# Mutating a minibinder against a GAF domain-containing protein

The target was a GAF domain-containing protein from Alphaproteobacteria.

Target sequence: MLDETTALQRFDAVIRTDKWTSLFPALDELCQASIGHRLFSCSVFQMNGPESGLASRIYTSDPENYPLSSLKTIVPNRWTDQVIIRRETFVANSVDGFADVFPDHAFIASLGLGSVINLPLIFRGNFIGTVNMLHEAGYYTEERVERAKQLAIPALLAFEVSPEATVQASQERSG

Starting binder sequence: MSEEVKRKVRELKFNVKLDLQHTGDEEDKKLLEELLEAIEEFEKTGDPKKLKELYEKYVRFLPGV

The two are predicted to dock like this:
């Protein structure tokens, strides 16, 4: 397990190398070192209305259980209101706290996971996506949530410069 | 079949058809096509077994995780 200083140095090294190398693996390591997760993913959102649009998982730490996806239709609910409209971090520390908005909650629980944080990413006034982290129940304490919000800057950089986050890449992504 | 189940199946069918318009991946397209077939089979026969199995795979591709 990398400490946070080493993970940040690796993230910085990838930034300095070239424009074709994805920052998402380094972001995964940085979030692991800073906060911790058992499942890490990132989703890009292409909005065409206040709560309507398309979303795609463009990075996953567990491709066997949660593979990359092509674009999927957004279904409005209390999660989209909180994350997309109000641009607030979603946090739940038990399965009961997310079961009404995550139809896959039973599968999540079967993996031993019971907490989630969805960090909304805002770039120049636009909601562009989320960083998603899951762990065992009770893991995302108030302190960890506040630390997660500080990772929005490196996350925005990963979304803006990495090849996985382009519209063409999301349309060609295996699901 | 109850009216609530009919409504949920119609909503799912509509969303699966929309997702098919946007998929660029052959494996994802295959899953969506099989799911659409399972929905139509459920509508005709009332047997939910195949629909339930494919739905559990489909929901792991939705945003949030």
């Amino acid at each position: 397990m990398l400490d946070e200083t080493t993970a940040l140095q690796r993230f910085d090294a990838v930034i300095r190398t070239d424009k074709w190398t994805s920052l998402f693996p380094a972001l995964d390591e940085l979030c692991q070192a800073s906060i911790g997760h058992r499942l890490f993913s990132c989703s890009v959102f292409q909005m065409n209305g206040p709560e309507s649009g398309l979303a795609s998982r463009i990075y996953t730490s567990d491709p066997e259980n949660y593979p990359l996806s092509s674009l999927k239709t957004i279904v409005p609910n209390r999660w989209t209101d909180q994350v997309i409209i109000r641009r607030e971090t979603f946090v739940a520390n038990s399965v009961d706290g997310f079961a009404d908005v995550f139809p896959d909650h039973a599968f999540i629980a079967s993996l031993g996971l019971g907490s989630v944080i969805n960090l909304p990413l805002i770039f120049r006034g636009n909601f562009i996506g989320t960083v998603n982290m899951l762990h065992e129940a009770g893991y995302y304490t108030e302190e960890r949530v506040e630390r997660a919000k500080q990772l929005a800057i490196p996350a925005l950089l990963a979304f803006e410069v990495s090849p996985e986050a382009t519209v063409q890449a999301s349309q060609e992504r295996s699901g | 079949m109850s009216e609530e189940v009919k409504r949920k199946v119609r909503e799912l069918k509509f969303n699966v058809k929309l997702d098919l318009q946007h998929t660029g991946d052959e494996e994802d397209k295959k899953l969506l096509e099989e799911l659409l077939e399972a929905i139509e089979e459920f509508e005709k026969t009332g047997d939910p077994k195949k629909l339930k199995e494919l739905y559990e795979k489909y929901v792991r591709f939705l945003p949030g995780v």

All structures and binding effects described here were computed, not measured.

## L18P + D28E + R60Y + V65L

The predicted effect of L18P + D28E + R60Y + V65L was strongly negative, and the mutant could not be placed reliably. Originally, binder Arg60 lay against target Tyr66 and Phe107, and binder Val65 among target Leu39, Tyr66, Phe102 and Leu134. Disturbing these contacts or putting proline into the first helix may have hurt, but no mutation was isolated.

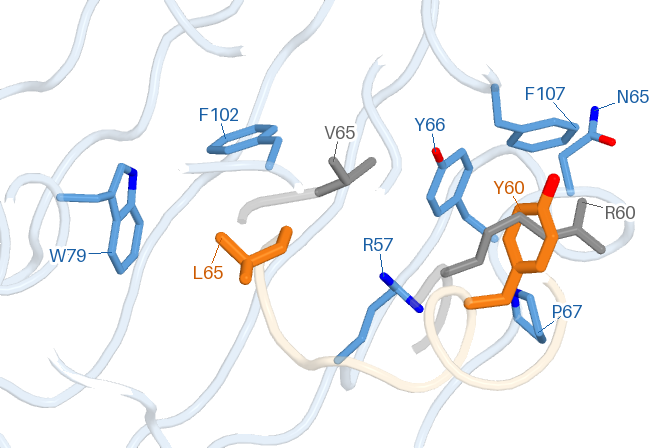
V65L and R60Y laid onto the earlier pose (old side chains gray, new orange), with target Arg57, Tyr66, Phe102 and Phe107 in blue. Throughout, dashed lines are the polar contacts of just the one model drawn; the text follows the consensus of the predictions, so the two can differ.

## G64Q

G64Q made the starting design more likely to bind, by the model. Glycine, in the binder's tail, offered a backbone hydrogen bond to target Asn118. Glutamine kept it, settled against target Trp79 and Phe102, and hydrogen-bonded to the Val101 backbone, apparently filling unused space. The mutation was carried forward.

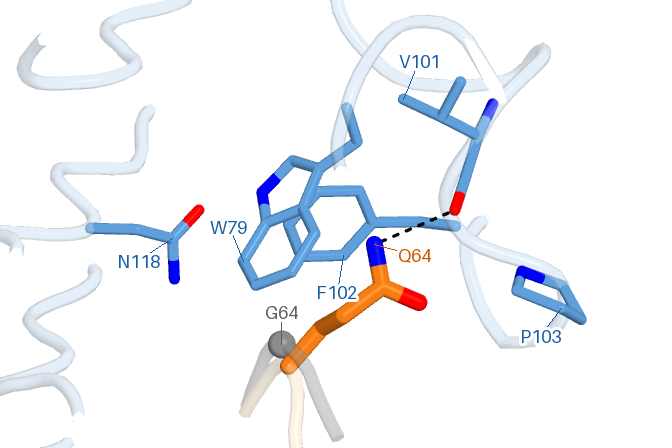
G64Q with target Trp79, Val101, Phe102 and Asn118.

## D28E

D28E, in the second helix, had a positive predicted effect and was kept. Both acids formed a hydrogen bond with target Ser70 and a salt bridge with Lys72. Glutamate also rested against target Ser69 and Ser70 and bonded to the Ser70 backbone, suggesting that extra reach helped.

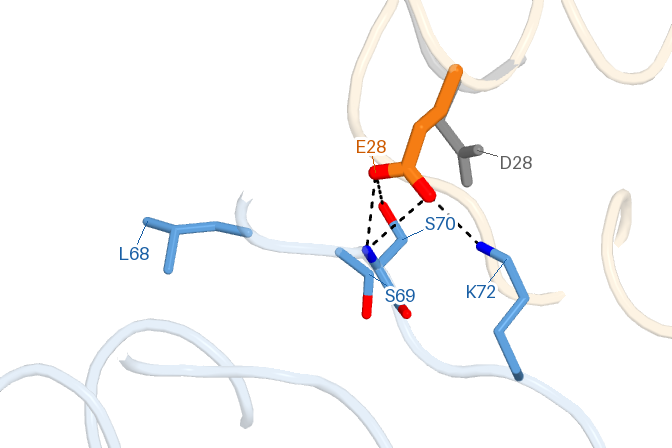
D28E with target Ser69, Ser70 and Lys72.

## D25H + V59M + F61W + L62R

With D25H + V59M + F61W + L62R, the model rated binding much less likely than for the best design so far. Binder His25 gained contact with target residues 68–70, but binder Met59 lost target Asp104, and binder Arg62 lost target Pro103. The new positive charge beside target Lys72 may also have contributed.

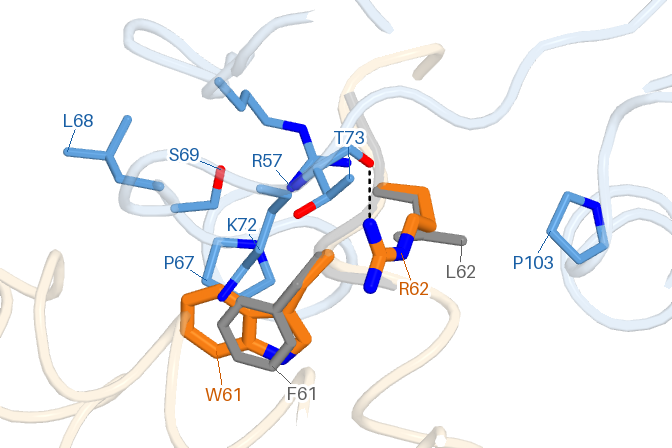
F61W and L62R near target Pro67, Lys72 and Pro103.

## E26P

E26P was neutral in the prediction and was not adopted. Neither residue at this second-helix position made lasting contact with the target.

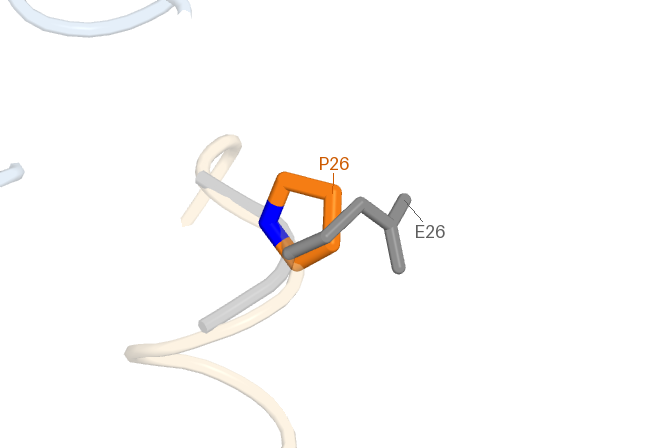
E26P, with no target residue near enough to draw.

## D25G + V59A + P63R + Q64M

Together, D25G + V59A + P63R + Q64M had a negative predicted effect. Binder Arg63 reached target Phe45, Val75 and Trp79. Binder Met64 retained its aromatic neighbors but lacked glutamine's hydrogen bond to target Val101. That loss, or the loss of proline's rigidity, may have outweighed the added contacts.

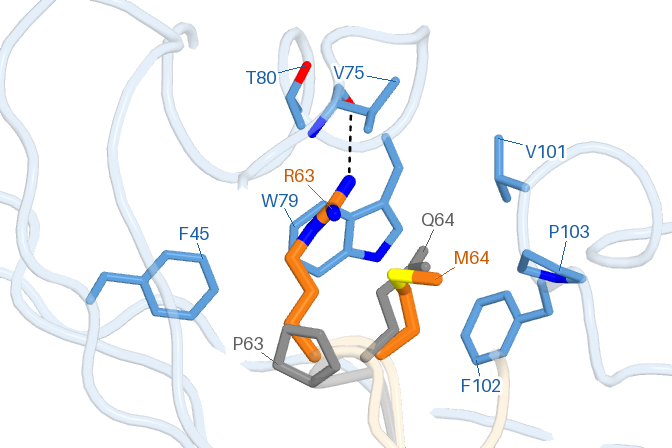
P63R and Q64M with target Phe45, Val75, Trp79 and Val101.

## E28R

By the model, E28R left the binder far less likely to bind. Glutamate's hydrogen bonds to target Ser70 disappeared, and its salt bridge with target Lys72 gave way to neighboring positive charges. New contacts with target Gly175 apparently could not compensate.

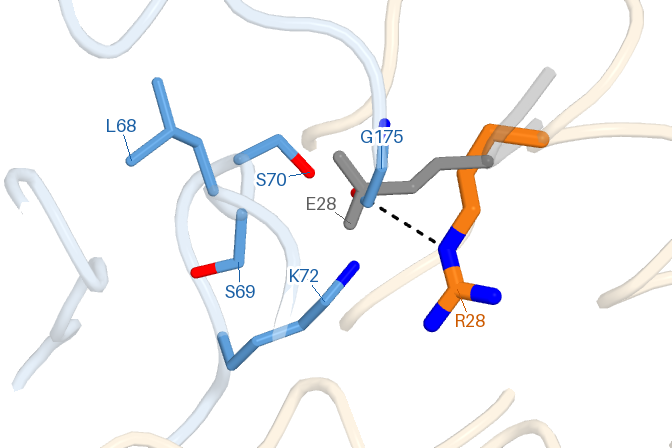
E28R with target Ser70, Lys72 and Gly175.

## R60L

R60L, in the third helix, produced a large negative predicted effect. Leucine preserved the backbone hydrogen bond to target Arg57 and the contact with Phe107, but lost Tyr66. Binder Val65 also parted from target Leu39. Arginine's length may be needed to span both aromatic rings.

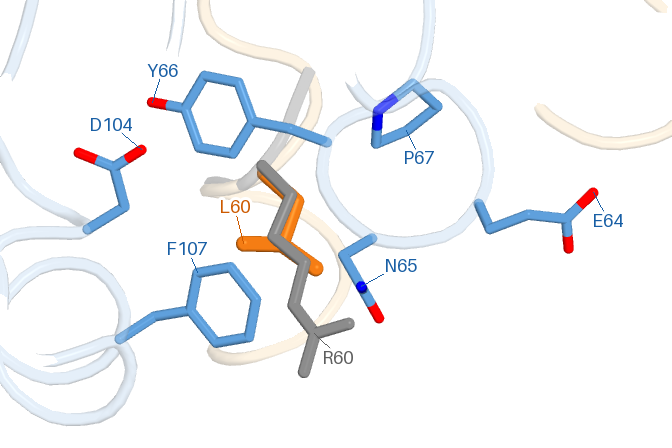
R60L with target Tyr66 and Phe107.

## D19L + H22N + F61D + V65A

The mutant D19L + H22N + F61D + V65A was much less likely to bind, by the model, and had no dependable placement. Previously, binder Asp19 hydrogen-bonded to target Thr73, binder His22 touched target Leu54, and binder Phe61 and Val65 met nonpolar surfaces. Any of these interactions could have suffered.

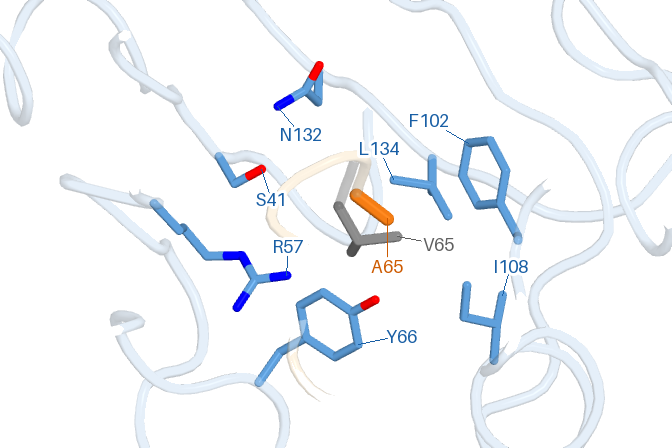
V65A with target Tyr66, Phe102 and Leu134.

## F14E

F14E left predicted binding about the same and was set aside. Neither side chain engaged the target steadily from this first-helix site. Binder Tyr58 lost contact with target Lys72 at no evident cost.

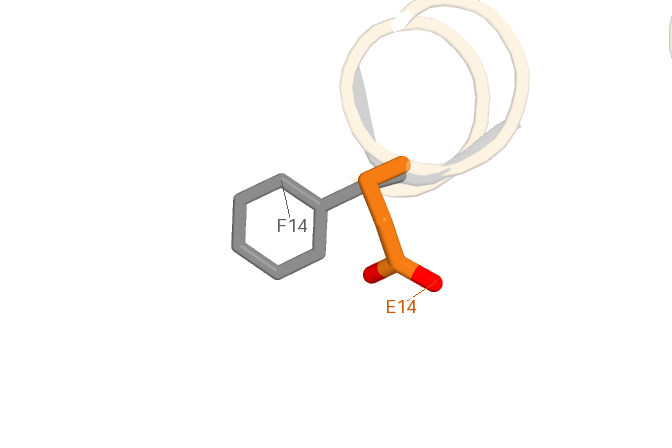
F14E, with no target residue within drawing distance.

## D19Q + D25Q + E28L + R60I

For D19Q + D25Q + E28L + R60I, the predicted effect was strongly negative, with no trustworthy arrangement of the complex. The binder gave up three acids near the target loop bearing Lys72, along with its own Arg60. Lost charge pairing and aromatic contact were plausible causes that could not be separated.

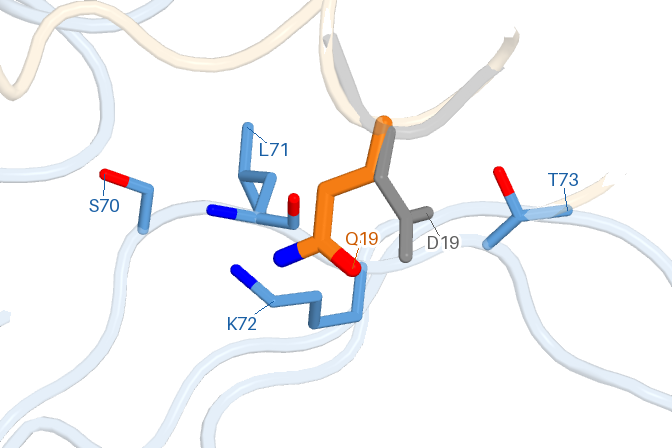
D19Q laid onto the earlier pose, beside target Lys72 and Thr73.

## L62E

L62E sharply lowered the modelled likelihood of binding. In the binder's tail, leucine had touched target Lys72 and Pro103; glutamate kept Pro103 and the backbone bond to Arg57. Target Lys72 switched its salt bridge from binder Glu28 to binder Asp19, so the added acid may have upset a favorable arrangement.

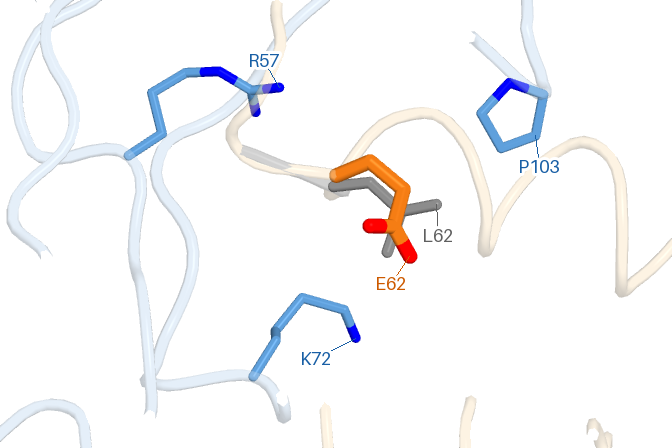
L62E with target Arg57, Lys72 and Pro103.

## T23L

The predicted effect of T23L was negative. Threonine, in the loop after the binder's first helix, sat against target Ser70, whereas leucine only grazed Ser70 and Lys72. A small polar residue probably suited this polar surface better.

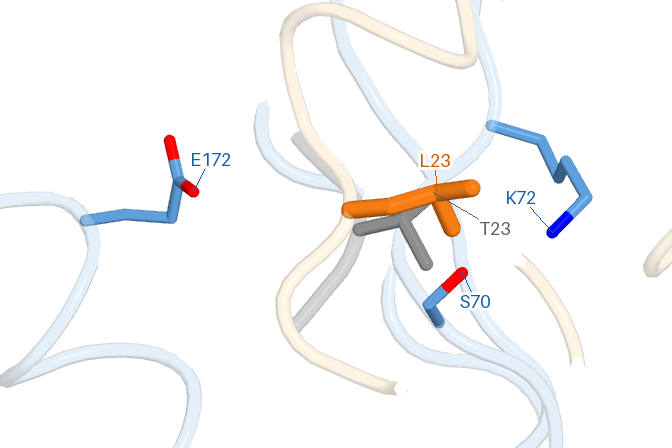
T23L near target Ser70 and Lys72.

## L18A

L18A made little difference to the prediction and was not retained. Shortening this first-helix side chain reduced its contact with target Thr73, suggesting that the contact mattered little.

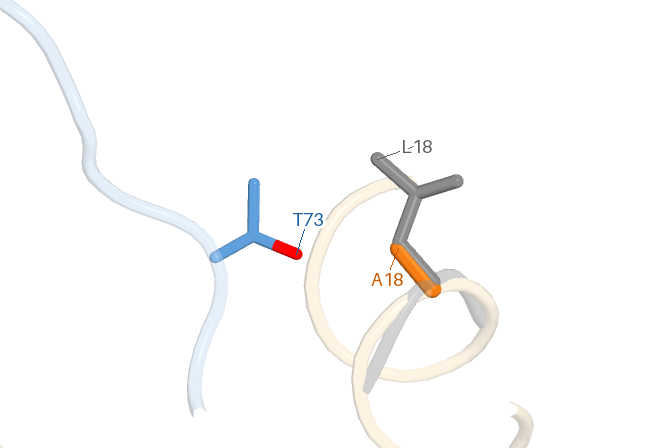
L18A beside target Thr73.

## Q64E

Q64E made binding far less likely, by the model, which found no reliable pose. Glutamine had lain against target Trp79 and Phe102 while bonding to the Val101 backbone. Glutamate is similar in shape, but its side chain cannot donate that hydrogen bond, and burying its charge was probably costly.

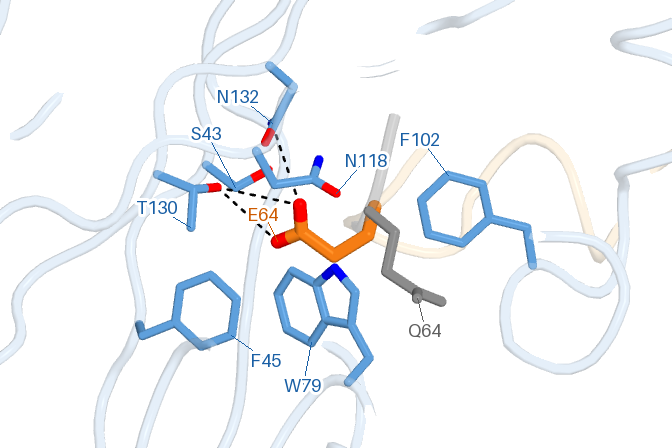
Q64E with target Trp79, Phe102 and Asn118.

## L18V + G24N + V59A + F61L

L18V + G24N + V59A + F61L had a positive predicted effect, and all four mutations were carried forward. Where glycine had only brushed target Ser70, binder Asn24 hydrogen-bonded to it and to target Glu172. Binder Leu61 exchanged target Pro67 for Lys72, binder Ala59 kept target Pro103 and Asp104, and binder Val18 made only glancing contacts. No single mutation could be credited.

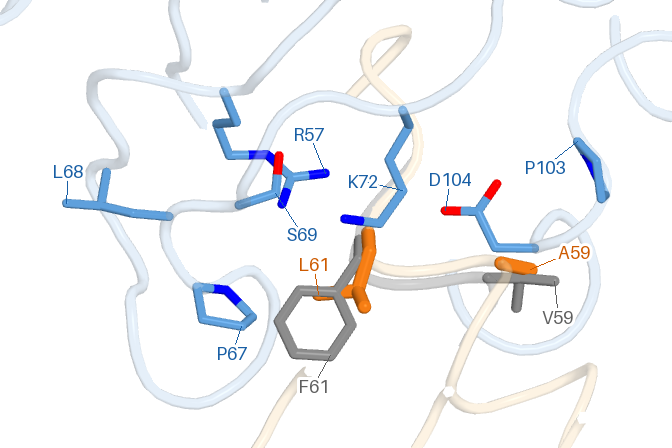
F61L and V59A with target Ser69, Lys72, Pro103 and Asp104.

## N24K

With N24K, the model rated binding about as likely as for the best design so far, so asparagine stayed. Lysine kept the backbone hydrogen bond to target Ser70 but lost the side-chain bonds to Ser70 and Glu172, which therefore seemed dispensable.

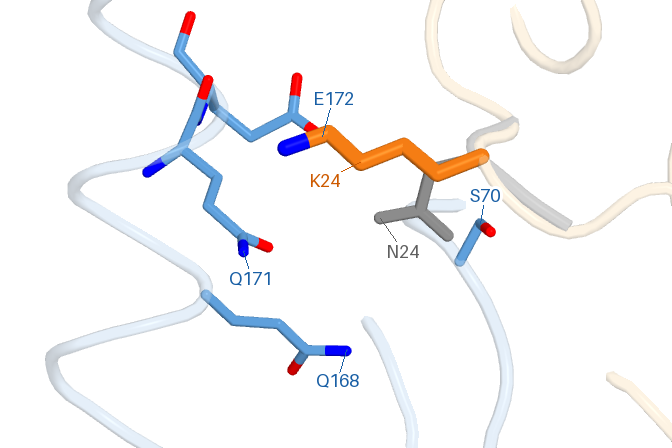
N24K with target Ser70 and Glu172.

## V18F + R60Q + L61I + V65A

V18F + R60Q + L61I + V65A had a strongly negative predicted effect and left the binder's placement uncertain. Shortening binder Arg60 and Val65 may have weakened packing around target Tyr66, although the other two mutations could also have contributed.

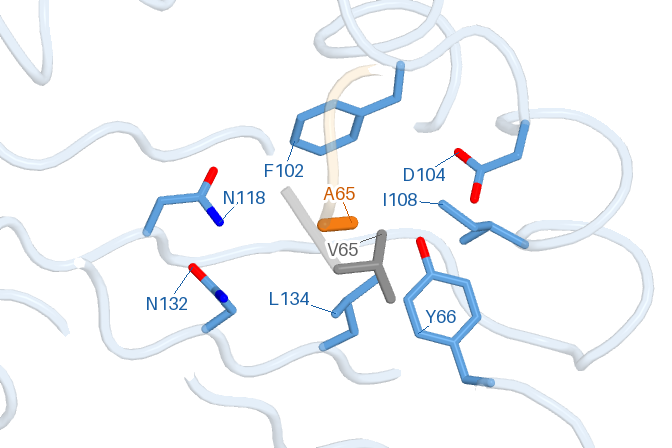
V65A among target Tyr66, Phe102, Ile108 and Leu134.

## What the target wants from a binder

The overall best design was L18V + G24N + D28E + V59A + F61L + G64Q. By the model, it was far more likely to bind than the starting design, and its interface was predicted with confidence.

Final sequence: MSEEVKRKVRELKFNVKVDLQHTNDEEEKKLLEELLEAIEEFEKTGDPKKLKELYEKYARLLPQV

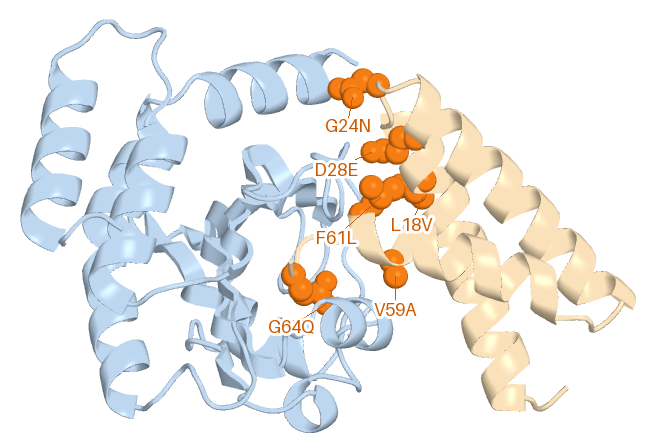
The final complex, with the target pale blue, the binder pale orange and side chains changed from the start as orange spheres.

The predictions favored a binder whose third helix and tail made backbone hydrogen bonds to the target's strands, notably at Arg57. In this part of the binder, they preferred a long arginine at 60 against target Tyr66 and Phe107, a nonpolar leucine at 62, and a neutral glutamine at 64 beside target Trp79 and Phe102. Binder Pro63 and Val65 supplied nonpolar packing, though neither was mutated alone.

Along the target's Ser70–Thr73 loop, the predictions favored glutamate at binder position 28 and threonine over leucine at 23, with binder Asp19 and the backbone of position 24 adding hydrogen bonds. Binder positions 14, 18 and 26 tolerated the single mutations tried. The changes most clearly disfavored were a positive charge at 28, an acid at 62 or 64, and leucine at 60.